# Mutating a minibinder against a YdhG-like protein

The target was the YdhG-like domain-containing protein from *Gordonia amarae*.

Target sequence: MGNRRTVADPEASVDDFLSTVGEQRRTESRALIATMNEITGEPAVMWGSAIIGFGVDDSGESAWPLLAFSPRKTKISLYITSDAGSLTPQLDAIGKYTIGKGCIYLNKLADVDSAALSELIARVYADKTTD

Starting binder: SEEERLMREANELFDRLLKEAIKAAGKLPKEERKKFVESIYNRKIKETPDEFVRETLEAQRFGFFYVVREALKQ

Predicted starting complex, target first:
């Protein structure tokens, strides 16, 4: 049985996962869950051992979440763009972030404007659901 | 800074591995691709001595698999 599969696990508990992260990351994760749930209308689901995802894109060979994030020790990974250049105005509005490969990084949620972050996430979600 | 240098190193490793993964996985039956891509990514992380680079590759794992999936979408 593979332990690092990137698949939705509806039986895995997001709350149990969050009990394993630090207090700051747990608080930040609950805020992101609330934001992404409001935008998508979808529940938070574990994808693999450390990814919290929302919605399902079934268009490929395997299911993939429409939005996702992962609380990490030193940063939060937001899996919300592979096209950072086209989102530059929206990214410029949020505050402090770093561009990674297939993700953006936030050192902490306090580094960003919550309304601007919500608008960025909503735009990403809209792009994924209209294409 | 040292973090900027290590981030560039991680991203260079990512990009080289991404090209390899797309080429090799594209030759496989679709049902075998995800497991193969997971195995080569895991090996790269295990082989990487620097903790910052390993952690960055780990954080980028989900995005890596997504990019490979999209590149091979028919």
């Amino acid at each position: 049985m593979g332990n690092r599969r990137t698949v939705a696990d509806p039986e895995a508990s997001v709350d149990d996962f969050l009990s394993t992260v630090g207090e700051q990351r747990r608080t930040e994760s609950r805020a992101l869950i609330a934001t992404m749930n409001e935008i998508t209308g979808e529940p938070a689901v574990m994808w693999g051992s450390a990814i919290i995802g929302f919605g399902v894109d079934d268009s490929g060979e395997s299911a993939w979440p429409l939005l996702a994030f992962s609380p990490r020790k030193t940063k939060i990974s937001l899996y919300i763009t592979s096209d950072a250049g086209s989102l530059t105005p929206q990214l410029d509005a949020i505050g402090k972030y770093t561009i990674g490969k297939g993700c953006i990084y936030l050192n902490k949620l306090a580094d960003v404007d919550s309304a601007a972050l919500s608008e960025l996430i909503a735009r990403v979600y809209a792009d994924k659901t209209t294409d | 800074s040292e973090e900027e240098r290590l981030m560039r190193e991680a991203n260079e490793l990512f990009d080289r591995l991404l090209k390899e993964a797309i080429k090799a996985a594209g030759k496989l039956p679709k049902e075998e691709r995800k497991k193969f891509v997971e195995s080569i990514y895991n090996r790269k992380i295990k082989e990487t001595p620097d903790e910052f680079v390993r952690e960055t590759l780990e954080a980028q794992r989900f995005g890596f698999f997504y990019v490979v999936r999209e590149a091979l979408k028919q």

All structures and changes in binding described here were predicted, not measured.

## Step 1: E55R and E58R

Predicted affinity with E55R and E58R was severely compromised relative to the starting binder, which remained the template. On binder helix 3, Glu55 had formed a salt bridge with target Arg72, which Glu58 only grazed. The variant had no reliable pose, plausibly because its new arginines repelled Arg72.

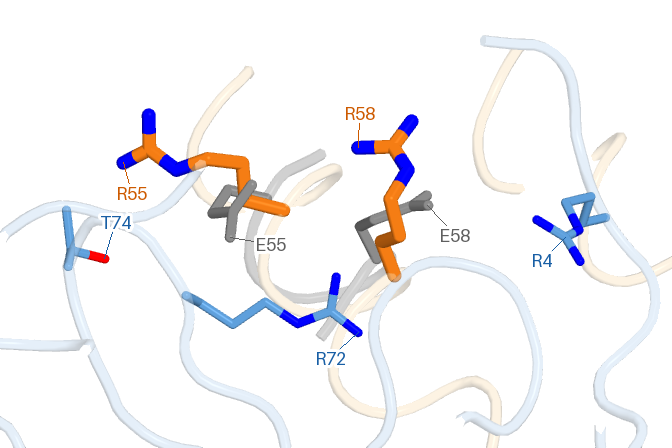
E55R and E58R near target Arg4, Arg72 and Thr74, with old side chains gray, new ones orange and target residues blue. Dashes in these pictures mark polar contacts in a single prediction; some don't hold up in repeat predictions, and the text doesn't count them.

## Step 2: E38L and F62M

Introducing E38L and F62M left predicted binding about the same, and the template stood. Position 38, on helix 2, lost only marginal contacts. On helix 3, Phe62 had filled a largely hydrophobic target patch including Ile51, Trp64, Pro65 and Tyr79. In a shifted pose, Met62 kept Ile51 and Trp64, perhaps enough for this greasy site.

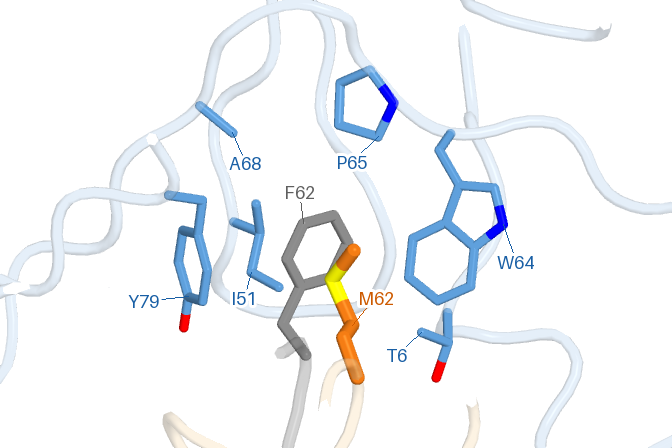
F62M beside target Ile51, Trp64, Pro65 and Tyr79.

## Step 3: F14Y and E55R

The binder with F14Y and E55R was predicted to underperform the template and was dropped. Phe14, on helix 1, had rested against target Lys101. No dependable pose emerged. Charge reversal beside target Arg72 was again a suspect, although the tyrosine's added hydroxyl could have contributed.

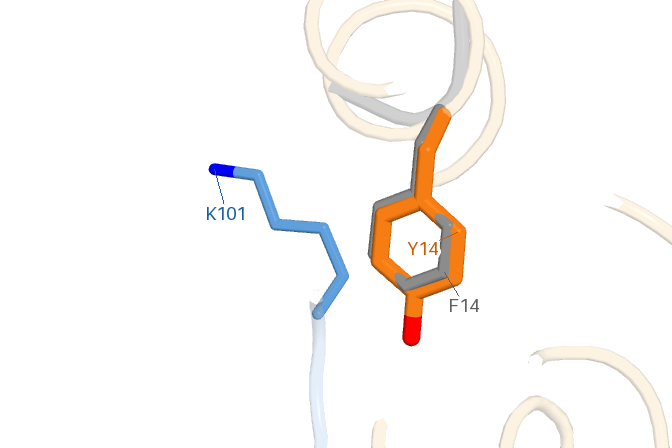
F14Y near target Lys101, with the variant laid onto the earlier pose.

## Step 4: N11D and A59K

Modelled affinity with N11D and A59K was essentially unaltered, so neither was kept. The binder docked differently. Position 11, on helix 1, left target Lys101 for a salt bridge with Arg72 and hydrogen bonds to Lys73 and Thr74. Position 59, on helix 3, traded target Arg72, Tyr79 and Tyr105 for Ser49. Similar outcomes can thus conceal different interfaces.

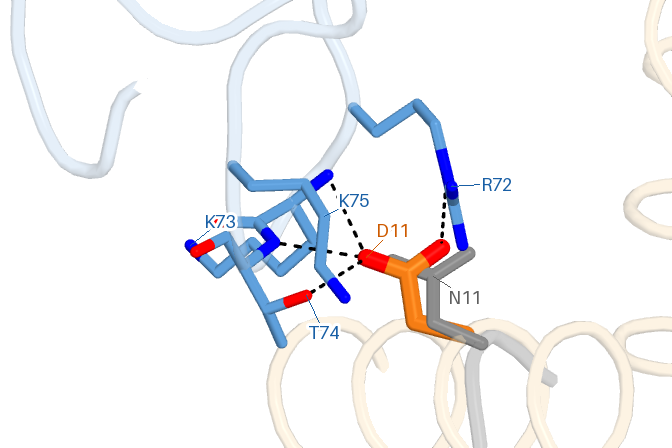
N11D beside target Arg72 to Lys75, with the old binder laid onto the new pose.

## Step 5: A25Y and G63V

With A25Y and G63V, binding was predicted to improve greatly, and this became the template. Loop position 25 had no stable target contact before or after. On helix 3, Val63 packed against target Gly102, which Gly63 had merely brushed, possibly filling a gap, though neither mutation was tested alone. Binder Glu55 lost its bridge to target Arg72 but now bridged to Lys75 and hydrogen-bonded to Lys73 and Thr74.

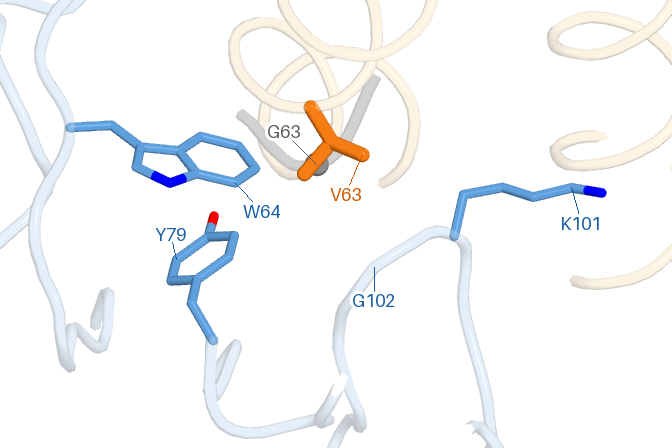
G63V among target Trp64, Tyr79, Lys101 and Gly102.

## Step 6: E55Y and Q60K

The E55Y and Q60K variant fell far below the template in predicted binding and was discarded. Its pose was uncertain. Tyrosine removed Glu55's charge from a basic target loop, while lysine replaced a helix 3 glutamine that had hydrogen-bonded to target Tyr105 and the Lys101 backbone. Either could have spoiled the electrostatic match.

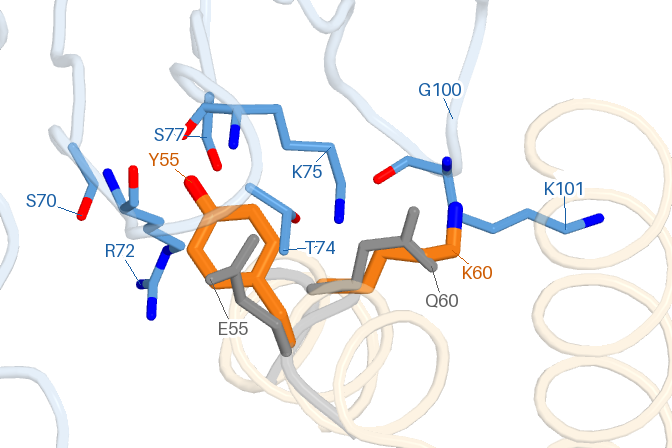
E55Y and Q60K near target Arg72, Thr74, Lys75 and Lys101, with the variant laid onto the earlier pose.

## Step 7: E3L and E55D

Predicted affinity with E3L and E55D was compromised, and the template stayed. Leu3, on helix 1, lost Glu3's hydrogen bond to target Asn107. Asp55 formed salt bridges with target Arg72 and Lys75 but no longer reached the Lys73 backbone. Keeping the charge was insufficient here, perhaps because length mattered or because of Leu3.

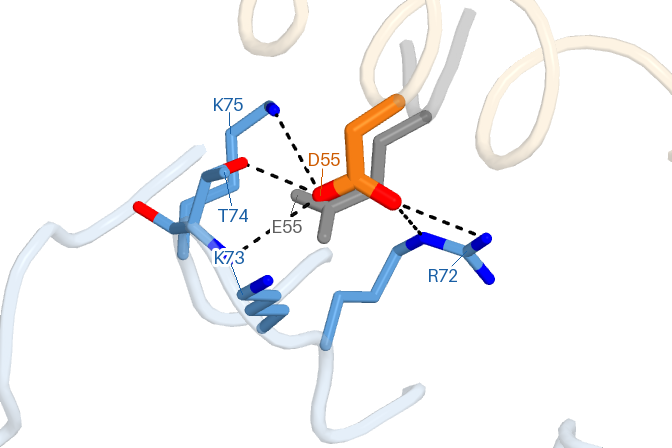
E55D beside target Arg72, Lys73, Thr74 and Lys75.

## Step 8: A21D

Introducing A21D greatly strengthened predicted binding, making a new template. Neither residue at this helix 1 position made lasting target contact, so the effect was presumably indirect. The pose shifted: binder Tyr25 and Lys30 engaged target Glu61, while contacts including the Glu3 hydrogen bond disappeared. The contacts did not reveal why aspartate caused this.

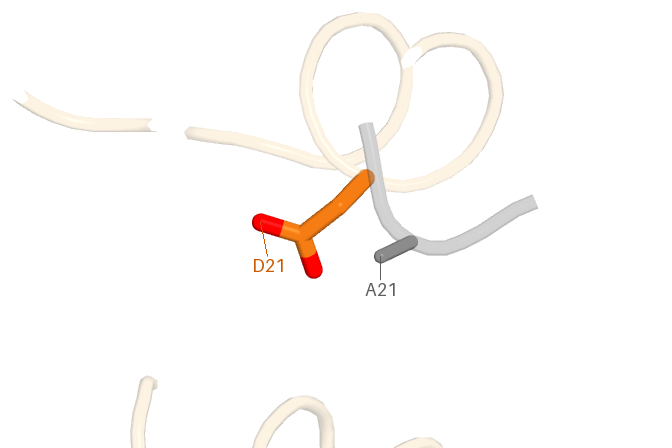
A21D, with the old binder laid onto the new pose and no target residue close enough to draw.

## Step 9: Y25F and E58R

The binder with Y25F and E58R was predicted to trail the template badly and was set aside. In the template, Tyr25 lay against target Glu61, and Glu58 formed a salt bridge with target Arg72. The variant gave no trustworthy pose. Replacing that attraction with repulsion seemed likelier to matter than losing a hydroxyl.

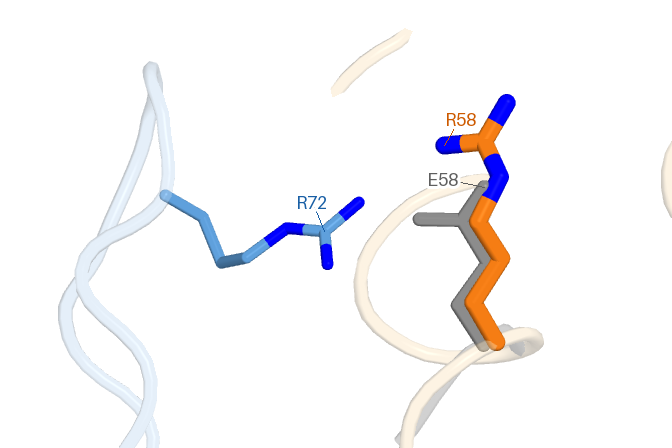
E58R near target Arg72, with the variant laid onto the earlier pose.

## Step 10: Y25L and R69Y

Computed affinity with Y25L and R69Y was reduced, leaving the template unchanged. Leu25 lost contact with target Glu61. On helix 3, Tyr69 exchanged Arg69's salt bridge with target Asp57 for a hydrogen bond to Ser59 and packing against Gly60, probably a poor trade beside an acidic loop.

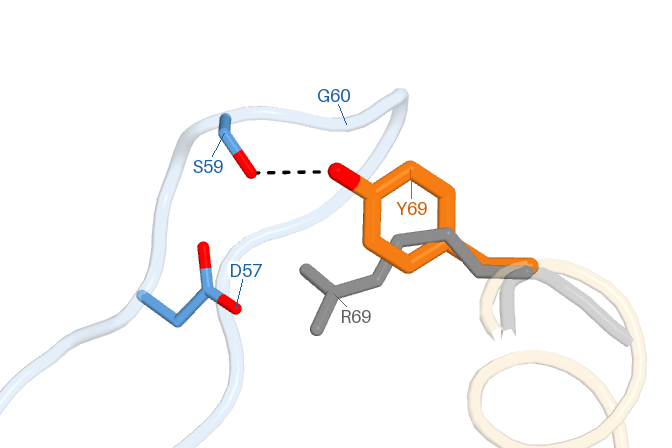
R69Y beside target Asp57, Ser59 and Gly60.

## Step 11: T56F and Y66W

With T56F and Y66W, binding was expected to weaken sharply, and both were rejected. These helix 3 positions still packed against target Tyr105 and Trp64, respectively. However, Thr56's hydrogen bond to target Lys75 and Tyr66's to Lys128 vanished, suggesting that bulk could not replace those hydroxyls.

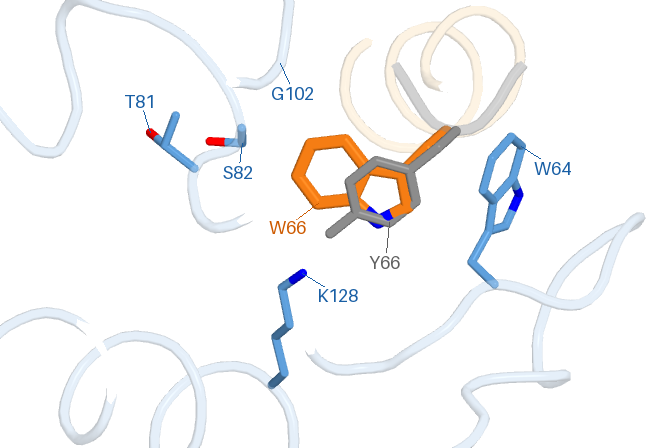
Y66W among target Trp64, Thr81, Ser82 and Lys128.

## Step 12: Y25L and E58A

The Y25L and E58A variant greatly underperformed the template in the predictions and was not kept. In a different pose, Leu25 again had no lasting contact, and Ala58 met target Trp64 instead of Arg72. Alanine adds no repulsion, so losing the acid may itself have been costly.

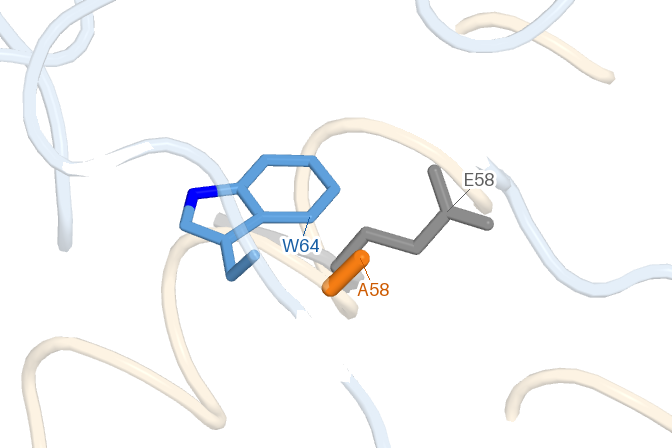
E58A near target Trp64, with the old binder laid onto the new pose.

## Step 13: K30R and F52H

Predicted affinity with K30R and F52H declined, so the template stood. Arg30, on helix 2, reproduced the lysine's contacts with target Glu61. His52, on helix 3, gained a hydrogen bond to target Lys75 but lost Phe52's packing against Thr74, which may have been worth more.

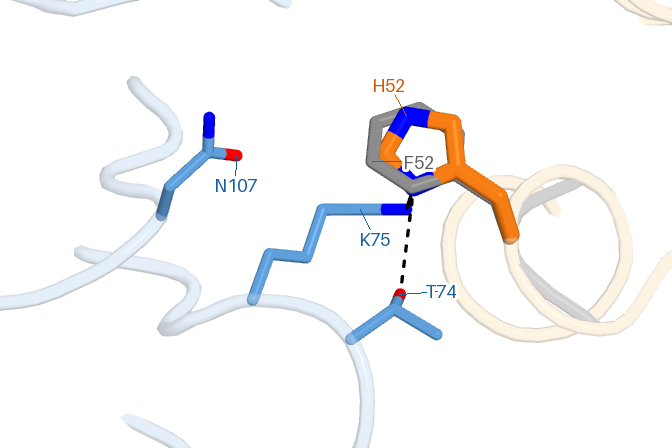
F52H beside target Thr74, Lys75 and Asn107.

## Step 14: E55F and A59S

Introducing E55F and A59S weakened predicted binding greatly, and neither was retained. The binder docked differently, with Phe55 on the hydrophobic patch around target Trp64 and Ser59 hydrogen-bonded to the target's Gly102 backbone. Losing Glu55's hydrogen bonds to target Lys73 and Thr74 may have removed an anchor.

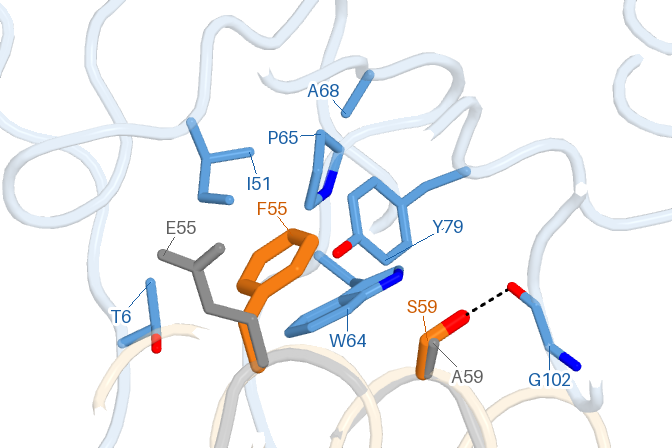
E55F and A59S near target Ile51, Trp64, Tyr79 and Gly102, with the old binder laid onto the new pose.

## Step 15: V63T and E70D

The binder with V63T and E70D roughly matched the template in predicted binding, without replacing it. Thr63, shaped like valine, preserved packing against target Tyr79 and Gly102 and hydrogen-bonded to the Lys101 backbone. Asp70, on helix 3, added a hydrogen bond to target Ser82. Perhaps these bonds merely replaced ones to water.

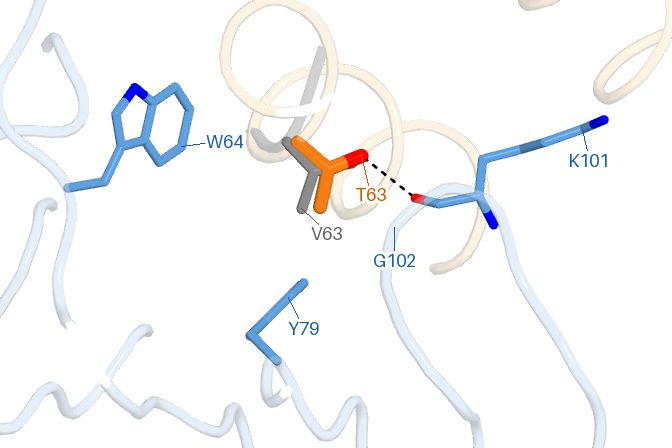
V63T among target Trp64, Tyr79, Lys101 and Gly102.

## Step 16: K30F and A59D

Predicted affinity with K30F and A59D improved, and both were kept. Phe30 gave up a hydrogen bond to the target's Glu61 backbone but packed against Glu61 and Ser62. Where Ala59 had only packed against target Tyr79 and Tyr105, Asp59 formed a salt bridge with Arg72 and hydrogen bonds to Ser77 and Tyr79. Those partners plausibly suited a carboxylate, though Phe30 may share the credit.

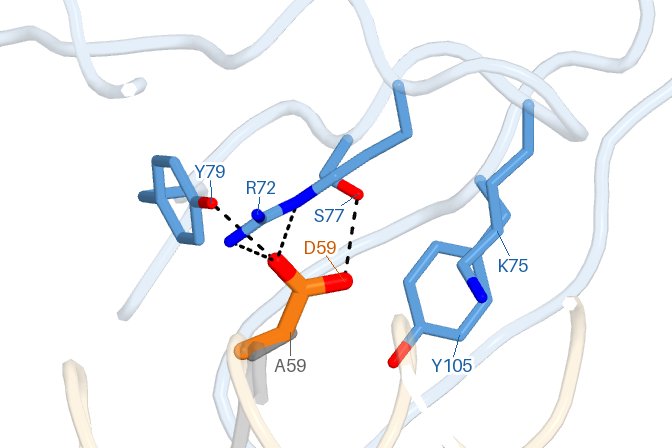
A59D among target Arg72, Lys75, Ser77, Tyr79 and Tyr105.

## What the target wants from a binder

The best design carried A21D, A25Y, K30F, A59D and G63V. It had a confidently modelled interface and was predicted to bind far better than the starting binder.

Final binder: SEEERLMREANELFDRLLKEDIKAYGKLPFEERKKFVESIYNRKIKETPDEFVRETLEDQRFVFFYVVREALKQ

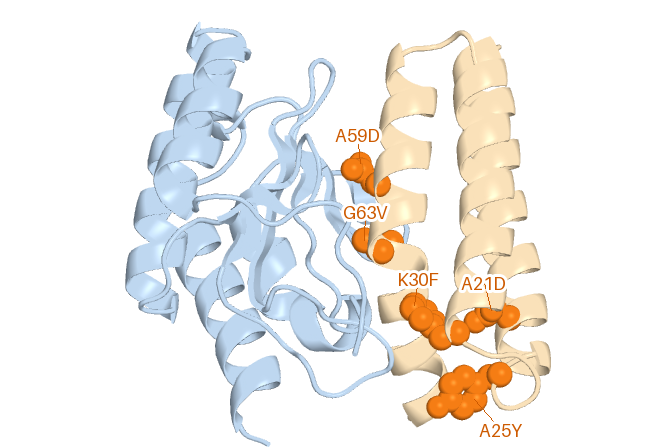
The final complex, with the target pale blue, the binder pale orange and side chains that differ from the start as orange spheres.

The predictions favored an interface carried by binder helix 3. Facing the target's basic Arg72 to Lys75 loop, they favored Glu55, Glu58 and Asp59, flanked by Phe52 and Thr56. The target's hydrophobic surface around Trp64 and Tyr79 suited Phe62, Tyr66 and a small branched residue at 63, with methionine apparently tolerated at 62. Its acidic Asp57 to Glu61 loop paired with binder Arg69 and Arg33, alongside aromatic Tyr25 and Phe30. Asp21 helped without stable contact.

The predictions argued against replacing Glu55 or Glu58, especially with arginine, and against trading polar contacts at binder positions 56, 66 and 69 for aromatic bulk. Because every mutation except A21D came paired with another, these individual preferences remain inferences.